# A nanobody against a bacterial SCP2 domain-containing protein

Target sequence: MTAVFPSDEWLKGLEEKLNSDRKYAEIAKDWEGDLVFVIEPEGNLKEQLTFYLDLWHGSCRKVEYKPSLKSYPNPTFILTASYDNITEILSGKMNPMTAMMTSKLKVKGSLGYMMRNVPTVLDFVRVAQEATEEIL

Starting nanobody, numbered sequentially along the chain: EVQLVESGGGLVQPGGSLRLSCAASGFTISSYVNSWVRQAPGKGLEWIGGIDESGSTEYNPSLKSLVTISRDNSKNTLYLQMNSLRAEDTATYYCATFTEESGNYFKAYWGQGTTVTVSS

Co-folded model of the target and the binder:
């Protein structure tokens, strides 16, 4: 299922695609860690947006759009970017590794773990791009 | 002062090989995650690969068969070995080191780059 980013429908569609994509399942088979995305207001996004994904061994076990802050006190990674930077990544205009290296995507968590799992990071972004019908 | 200086670029024939060096000063290179990145003329930055504190490497899948990253801790130097070079490998090559900033976020420090031209 594809949907308009950002939306709850988009996040649920992403969960569905992550759990059905055979390439992602193999590439991410050893990944253990949940993600909180913090998207700062910019352009068409007027207020901060957060969402959550629990990624585990090639699957996505849970997603939550605009979660309560108390629900996920210790995520494995917190990923912070402006809305325009996120949309450039989703549209394929900016590589996620490049975004991290230029501080357009800020990462809180183990950098070593992230760097040992770059293929997983790239494939997650591929699936997210495939889940996206349109960007607001 | 944290400093990274790339060297070893130049003109090379198609099919040739080249080893680039990145000499670090002002910090211990093995204490951080290091990467090689390139930028072809008129193109965006392309991540080549990286090496973490333990010496584990990862590569851009499209380049994995062509490149090898290594580190000599006694010389505080990062290396990029490139083989079977093609015209599309013409680029400026940079090394970068990731450090933690306040609040546990990461920032990259960059070298000035060394230019590789692959041409007959």
């Amino acid at each position: 299922m594809t949907a308009v980013f950002p939306s709850d429908e988009w996040l649920k569609g992403l969960e569905e695609k992550l759990n059905s994509d055979r390439k992602y399942a193999e590439i991410a088979k050893d990944w253990e860690g949940d993600l909180v995305f913090v998207i700062e207001p910019e352009g068409n996004l007027k207020e901060q947006l957060t969402f959550y994904l629990d990624l585990w061994h090639g699957s996505c076990r849970k997603v939550e759009y605009k979660p309560s802050l108390k629900s996920y006190p210790n995520p494995t990674f917190i990923l912070t970017a402006s809305y325009d930077n996120i949309t450039e990544i989703l549209s394929g205009k900016m590589n996620p590794m490049t975004a991290m290296m230029t501080s357009k995507l800020k990462v809180k968590g183990s950098l070593g773990y992230m760097m040992r799992n770059v293929p997983t990071v790239l494939d997650f972004v591929r699936v997210a791009q495939e889940a996206t019908e349109e960007i607001l | 002062e944290v400093q990274l200086v790339e060297s070893g670029g130049g003109l090379v024939q198609p099919g040739g090989s080249l080893r680039l060096s990145c000499a670090a000063s002002g910090f211990t290179i093995s204490s951080y995650v290091n990467s090689w990145v390139r930028q072809a003329p008129g193109k965006g930055l392309e991540w080549i690969g990286g090496i973490d504190e333990s010496g584990s490497t990862e590569y851009n899948p499209s380049l994995k068969s062509l490149v090898t990253i290594s580190r000599d801790n006694s010389k505080n130097t990062l290396y990029l070995q490139m083989n079977s070079l093609r015209a599309e490998d013409t680029a400026t090559y940079y090394c970068a080191t990731f450090t933690e900033e306040s609040g546990n976020y990461f920032k990259a420090y960059w070298g000035q780059g060394t230019t590789v031209t692959v041409s007959s």

All structures and binding outcomes here were computed, and none was measured experimentally.

## CDR3 at the target's strands and helices

Under A96→Y + Y105→I, predicted binding to the target was far worse. In the starting nanobody, A96 had grazed target M101, while Y105 had rested against target strand residues K106, V107 and K108. The mutant could not be placed reliably on the target. Crowding at position 96 or the loss of a flat ring at 105 could have been responsible, and the starting design remained the incumbent.

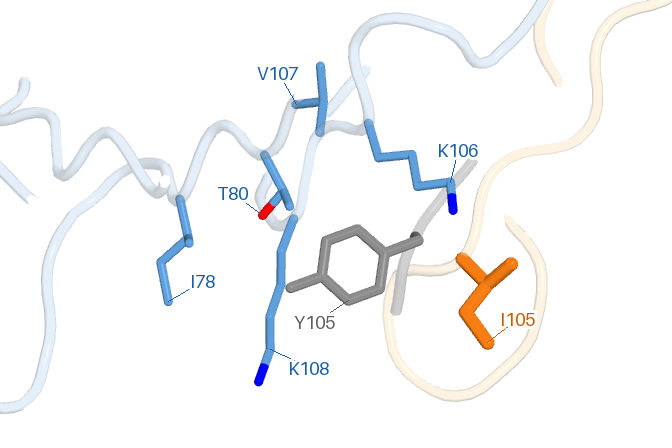
Y105→I is shown with the old side chain in gray, the new one in orange, and target I78, T80, K106, V107 and K108 in blue. Throughout, dashed lines are the polar contacts of just the one model drawn; some don't hold up in repeat predictions, and the text doesn't count them.

N104→G was predicted to be favorable for binding. The asparagine had packed against target K108, whereas the glycine only brushed target V107, K108 and G109. Next door, however, binder G103 gained a backbone hydrogen bond to target K108. Glycine allows backbone angles that other residues resist, so it may have let the loop settle against the strand. This mutant became the incumbent.

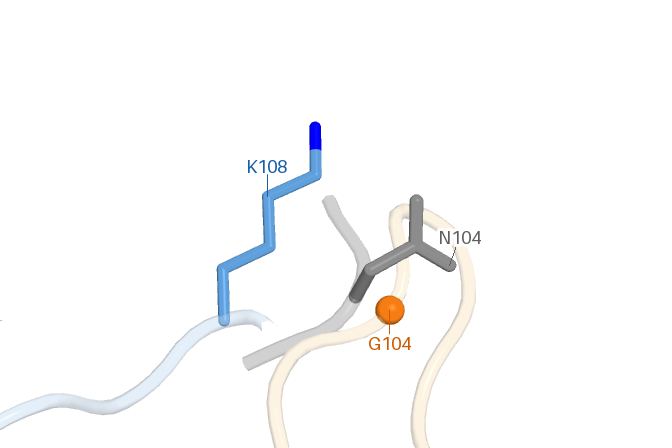
N104→G is shown beside target K108.

The F98→P mutant was expected to leave the nanobody less able to bind. F98 had touched both M101 and L111 of the target, and proline kept only L111. Binder S35 and V37 also lost target M101, and binder V33 lost target L111, although binder L45 picked up target T102. The large ring probably helped hold this hydrophobic cluster together.

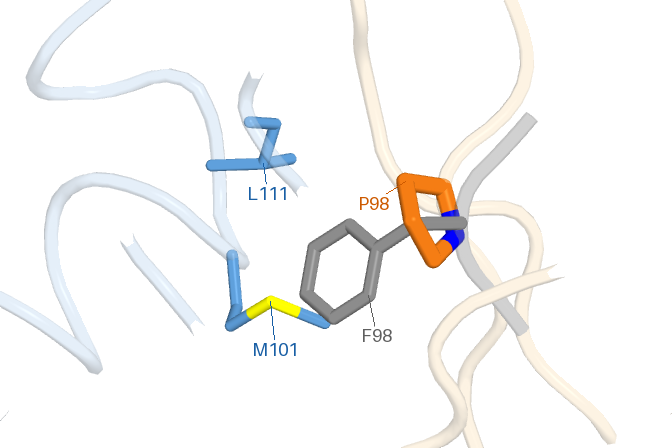
F98→P is shown with target M101 and L111.

Against the incumbent, F98→E + G104→H lost heavily on predicted affinity. No dependable model of the complex emerged, so the new contacts were unknown. Glutamate would have brought a charge to the nonpolar site between target M101 and L111, where shedding water is costly. Histidine also replaced the glycine beside target K108, and either substitution could have done harm.

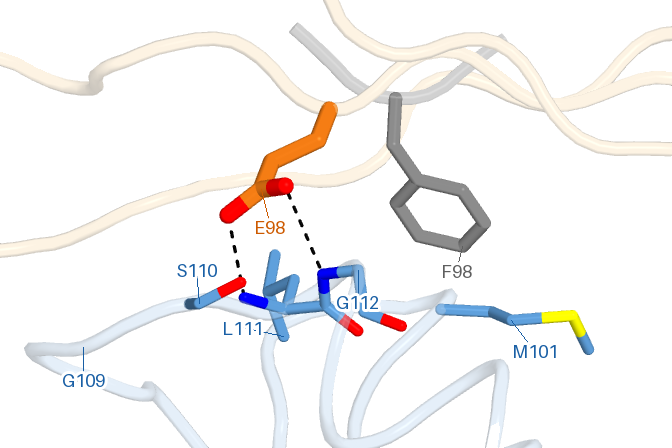
F98→E is shown among target M101, G109, S110, L111 and G112.

For Y105→E, the computed call was weakened binding relative to the incumbent. The tyrosine had lain against target V107 and K108, but glutamate found no lasting partner. Two backbone hydrogen bonds also disappeared, from binder G103 to target K108 and from binder L45 to target T98. Despite its lysines, this strand seemed to favor a broad packing surface at position 105 over an opposite charge.

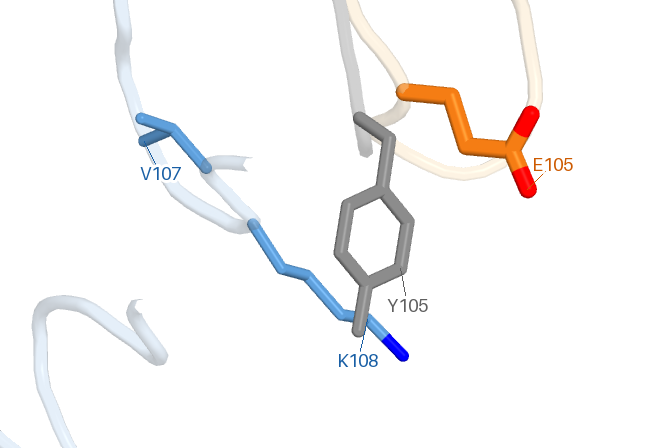
Y105→E is shown next to target V107 and K108.

## CDR1 and CDR2 on the target's helices

S35→R amounted to a large predicted setback. The small serine had sat against target M101, which binder V37, W47 and F98 also surrounded. With arginine there, the complex had no trustworthy arrangement. A long, charged side chain probably could not fit into such close, largely nonpolar surroundings.

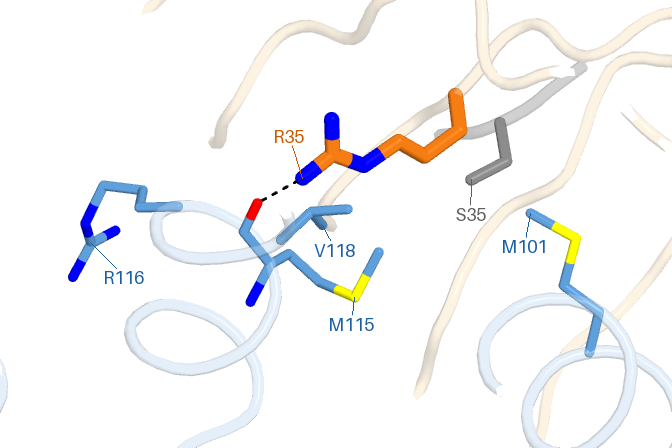
S35→R is shown with target M101, M115, R116 and V118.

Under E58→W, modelled binding was worse. Glutamate had contacted target M115, R116 and P119. Tryptophan kept the first, gave up the other two and reached target V118, while binder V33 lost target L111. An acidic side chain may have suited the neighborhood of the target arginine better than a bulky ring, although E58 had shown no salt bridge.

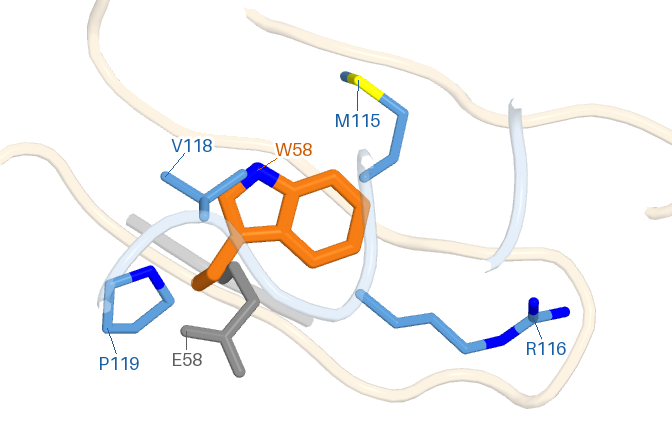
E58→W is shown against target M115, R116, V118 and P119.

E58→Y + F98→V was unfavorable for predicted binding. Tyrosine retained target M115 and R116 but not P119, and valine still reached target M101 and L111. With most partners preserved, the cost may have come from the missing charge at 58, the smaller hydrophobic surface at 98, or both. The incumbent still carried N104→G alone.

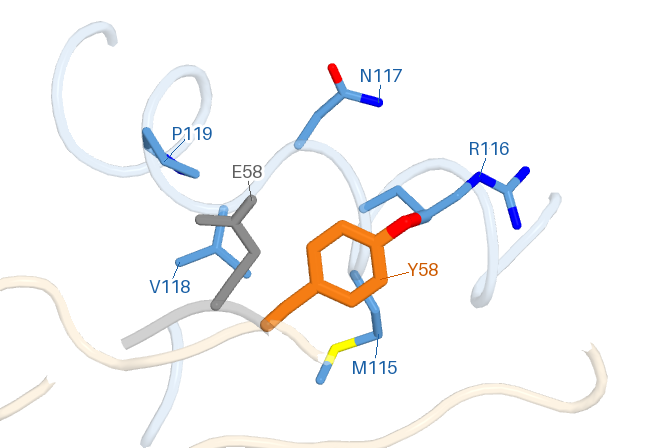
E58→Y is shown beside the target stretch from M115 to P119.

## The CDR3 loop and the helical face

The S102→P + K107→T mutant was predicted to leave the nanobody far better able to bind. Binder position 102 had no persistent target contact before or after, and position 107 went from none to a light touch on target S103. Elsewhere, binder W47 gained packing with target T98 and binder F98 with target M100, while binder L45 lost its backbone hydrogen bond to target T98.

The direct contacts did little to explain so large a gain. Proline may have stiffened the loop in a useful shape, or removing a lysine may have eased repulsion from the target's lysines. Neither substitution was tested alone, and both passed into the new incumbent.

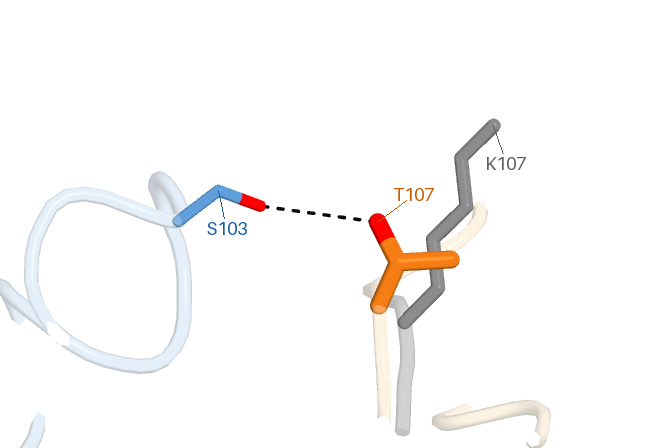
K107→T is shown near target S103.

Against that incumbent, V33→L + E58→T lost by a wide margin on computed affinity. Leucine kept target L111 but exchanged target M115 for G112. Where E58 had packed against target V118 and P119, threonine touched target M115, R116 and V118 and hydrogen-bonded to the M115 backbone.

Binder L45 regained its bond to target T98, and binder F98 reached target M115. However, the recently added W47 and F98 contacts vanished, as did a hydrogen bond between the backbones of binder F106 and target V107. The nanobody may have shifted, gaining some contacts at the expense of its strand pairing.

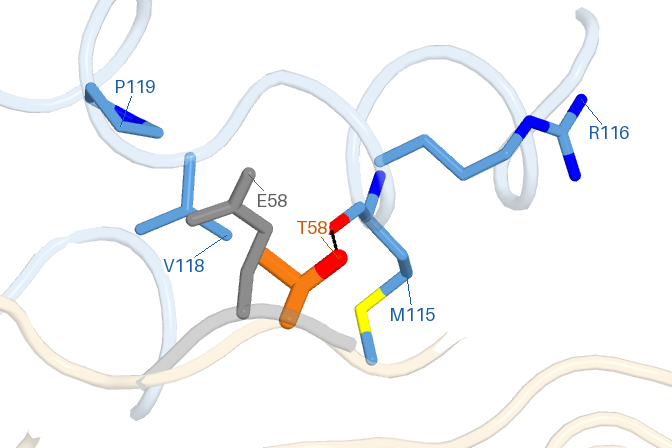
E58→T is shown with target M115, R116, V118 and P119.

For G104→T, the prediction was greatly weakened binding relative to the incumbent. Threonine skimmed target V107 and K108 much as glycine had, though it missed target G109. Farther away, binder F98 lost target M100 and binder W110 lost its hydrogen bond to the backbone of target M101, while binder E58 gained target R116. Both asparagine and threonine had now fared worse than glycine, suggesting that the loop needed flexibility or minimal bulk here.

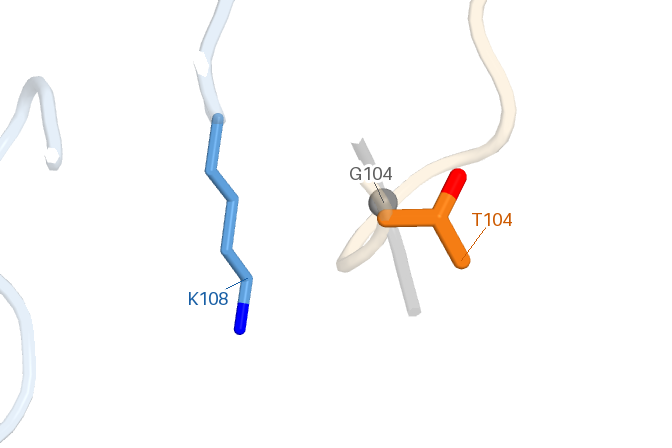
G104→T is shown beside target K108.

T99→M + G103→D came out as a predicted improvement. Neither threonine nor methionine at 99 held a steady contact with the target, and aspartate at 103 kept the backbone hydrogen bond that glycine had made to target K108. Binder E58 added packing against target R116, and binder Y105 against target T80. The new negative charge may have complemented the strand's lysines, or methionine may have supported the loop from within. Both substitutions were carried forward in the new incumbent.

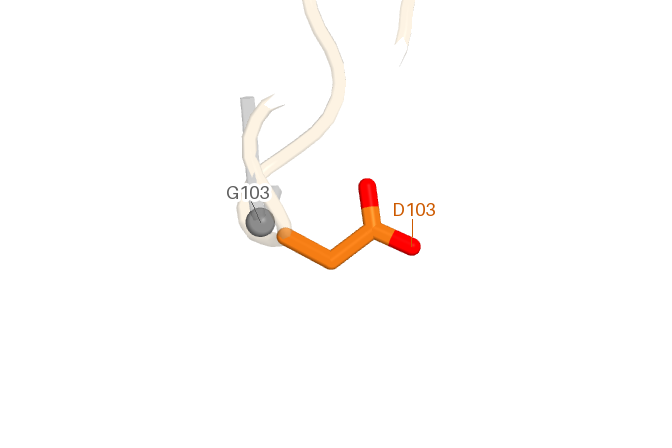
G103→D is shown with no target residue close enough to be drawn.

## Side chains around target L111 and M115

Under F98→I, binding was computed to be far worse. Phenylalanine had spanned target M100, M101 and L111, and isoleucine reached only the last two. Binder D52 lost its packing against target M115, binder Y105 its packing against target T80, and binder W110 its bond to the target M101 backbone. As the proline and valine mutants had also suggested, a nonpolar side chain seemed insufficient without the ring's reach and shape.

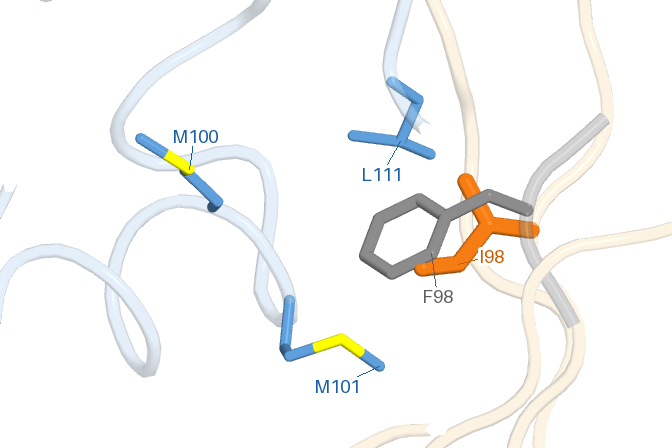
F98→I is shown with target M100, M101 and L111.

F106→L was modelled as unfavorable for binding. Leucine preserved both the backbone pairing with target V107 and the contact with target L111, and it added packing against that valine. Binder W110 gained target T102, while binder D52 lost target M115. These contacts did not readily explain the decline, though the aromatic ring may have filled the space better.

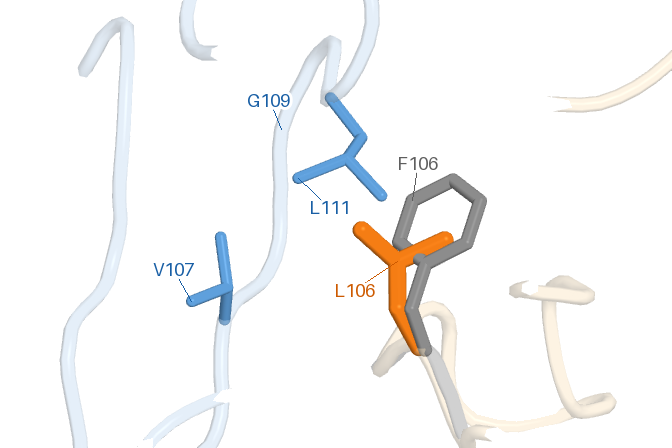
F106→L is shown among target V107, G109 and L111.

The D52→Y mutant was expected to leave the nanobody much less able to bind. Tyrosine still packed against target M115 and R116 and added a hydrogen bond to the M115 backbone, but the aspartate's salt bridge to R116 was gone. Binder S56 also lost that arginine, and binder Y105 lost both its hydrogen bond and its packing with target T80. The charge pair was probably worth more than anything the ring supplied.

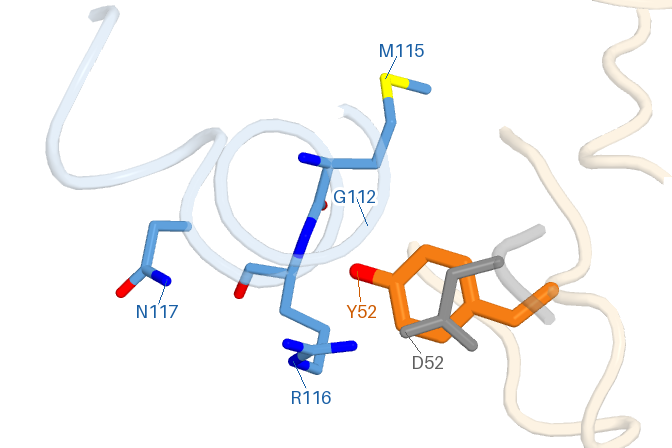
D52→Y is shown with target G112, M115, R116 and N117.

Against the incumbent, F98→D + D103→Y lost badly on predicted affinity. F98 had been seated against target M100, M101 and L111, and the D103 backbone had bonded to target K108. The mutant gave no credible bound structure. As in the earlier mutant with glutamate at 98, an acid in the hydrophobic patch was a likely cause, although the tyrosine could have contributed.

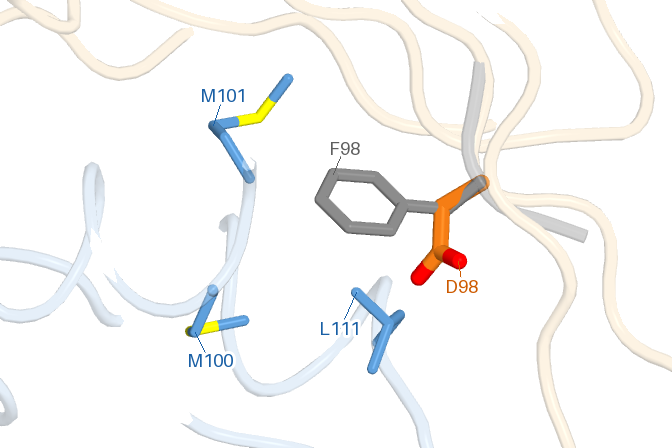
F98→D is shown with target M100, M101 and L111, with the mutant laid onto the earlier design's pose.

For V33→I + D103→E, the computed call was sharply weakened binding relative to the incumbent. Isoleucine retained the valine's contacts with target L111 and M115, and glutamate retained the backbone bond to target K108. The losses lay elsewhere: binder W47 gave up its packing and backbone hydrogen bond with target T98, and binder D52 lost target M115. Each substitution added only one carbon, which may have disturbed a close fit, but the contacts did not show which mattered.

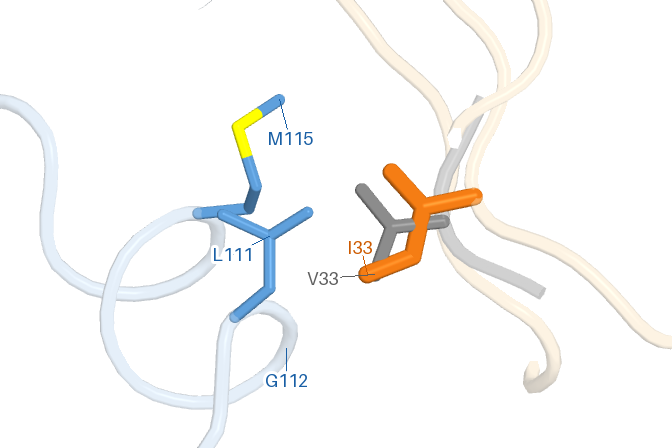
V33→I is shown beside target L111, G112 and M115.

## The interface as a whole

The best design overall carried T99→M + S102→P + G103→D + N104→G + K107→T, all in CDR3. It was predicted to bind far better than the starting nanobody, and its interface was modelled with confidence.

Final sequence: EVQLVESGGGLVQPGGSLRLSCAASGFTISSYVNSWVRQAPGKGLEWIGGIDESGSTEYNPSLKSLVTISRDNSKNTLYLQMNSLRAEDTATYYCATFMEEPDGYFTAYWGQGTTVTVSS

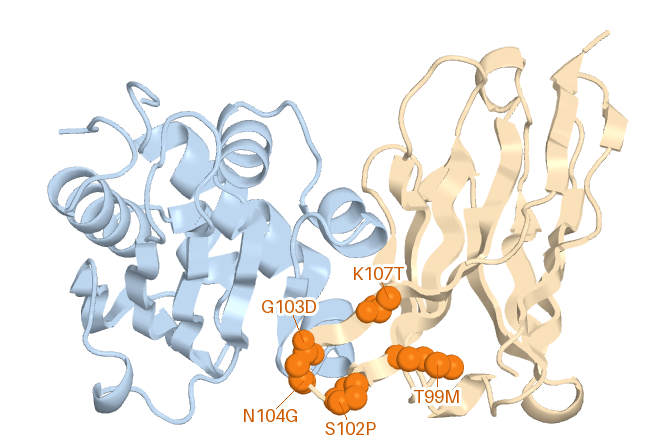
The final complex is shown with the target in pale blue, the binder in pale orange and the side chains that differ from the start as orange spheres.

On the target's helices, the predictions favored a close, mostly hydrophobic fit. Binder S35, V37, W47, F98, A108 and W110 surrounded target M101, with phenylalanine at 98 also reaching target M100 and L111, and serine preferred to arginine at 35. Binder V33 covered target L111 and M115. Near target R116, acidic binder residues were favored, with D52 forming the salt bridge and E58 packing alongside.

Along the target's strands, the predictions favored aromatic residues at binder positions 105 and 106, together with backbone hydrogen bonds from binder 103 to target K108 and from binder 106 to target V107. Glycine was the best residue tried at 104. The binder pairs P102 with T107 and M99 with D103 helped despite little direct side-chain contact, perhaps through loop shape or charge.

The predictions argued against smaller side chains at binder position 98, a long charged one at 35, anything larger than glycine at 104, rings in place of the acids at 52 and 58, and removal of the rings at 105 and 106. Acids at 98 and larger side chains at 33, 96 and 103 also looked best avoided, although they were seen only alongside other substitutions.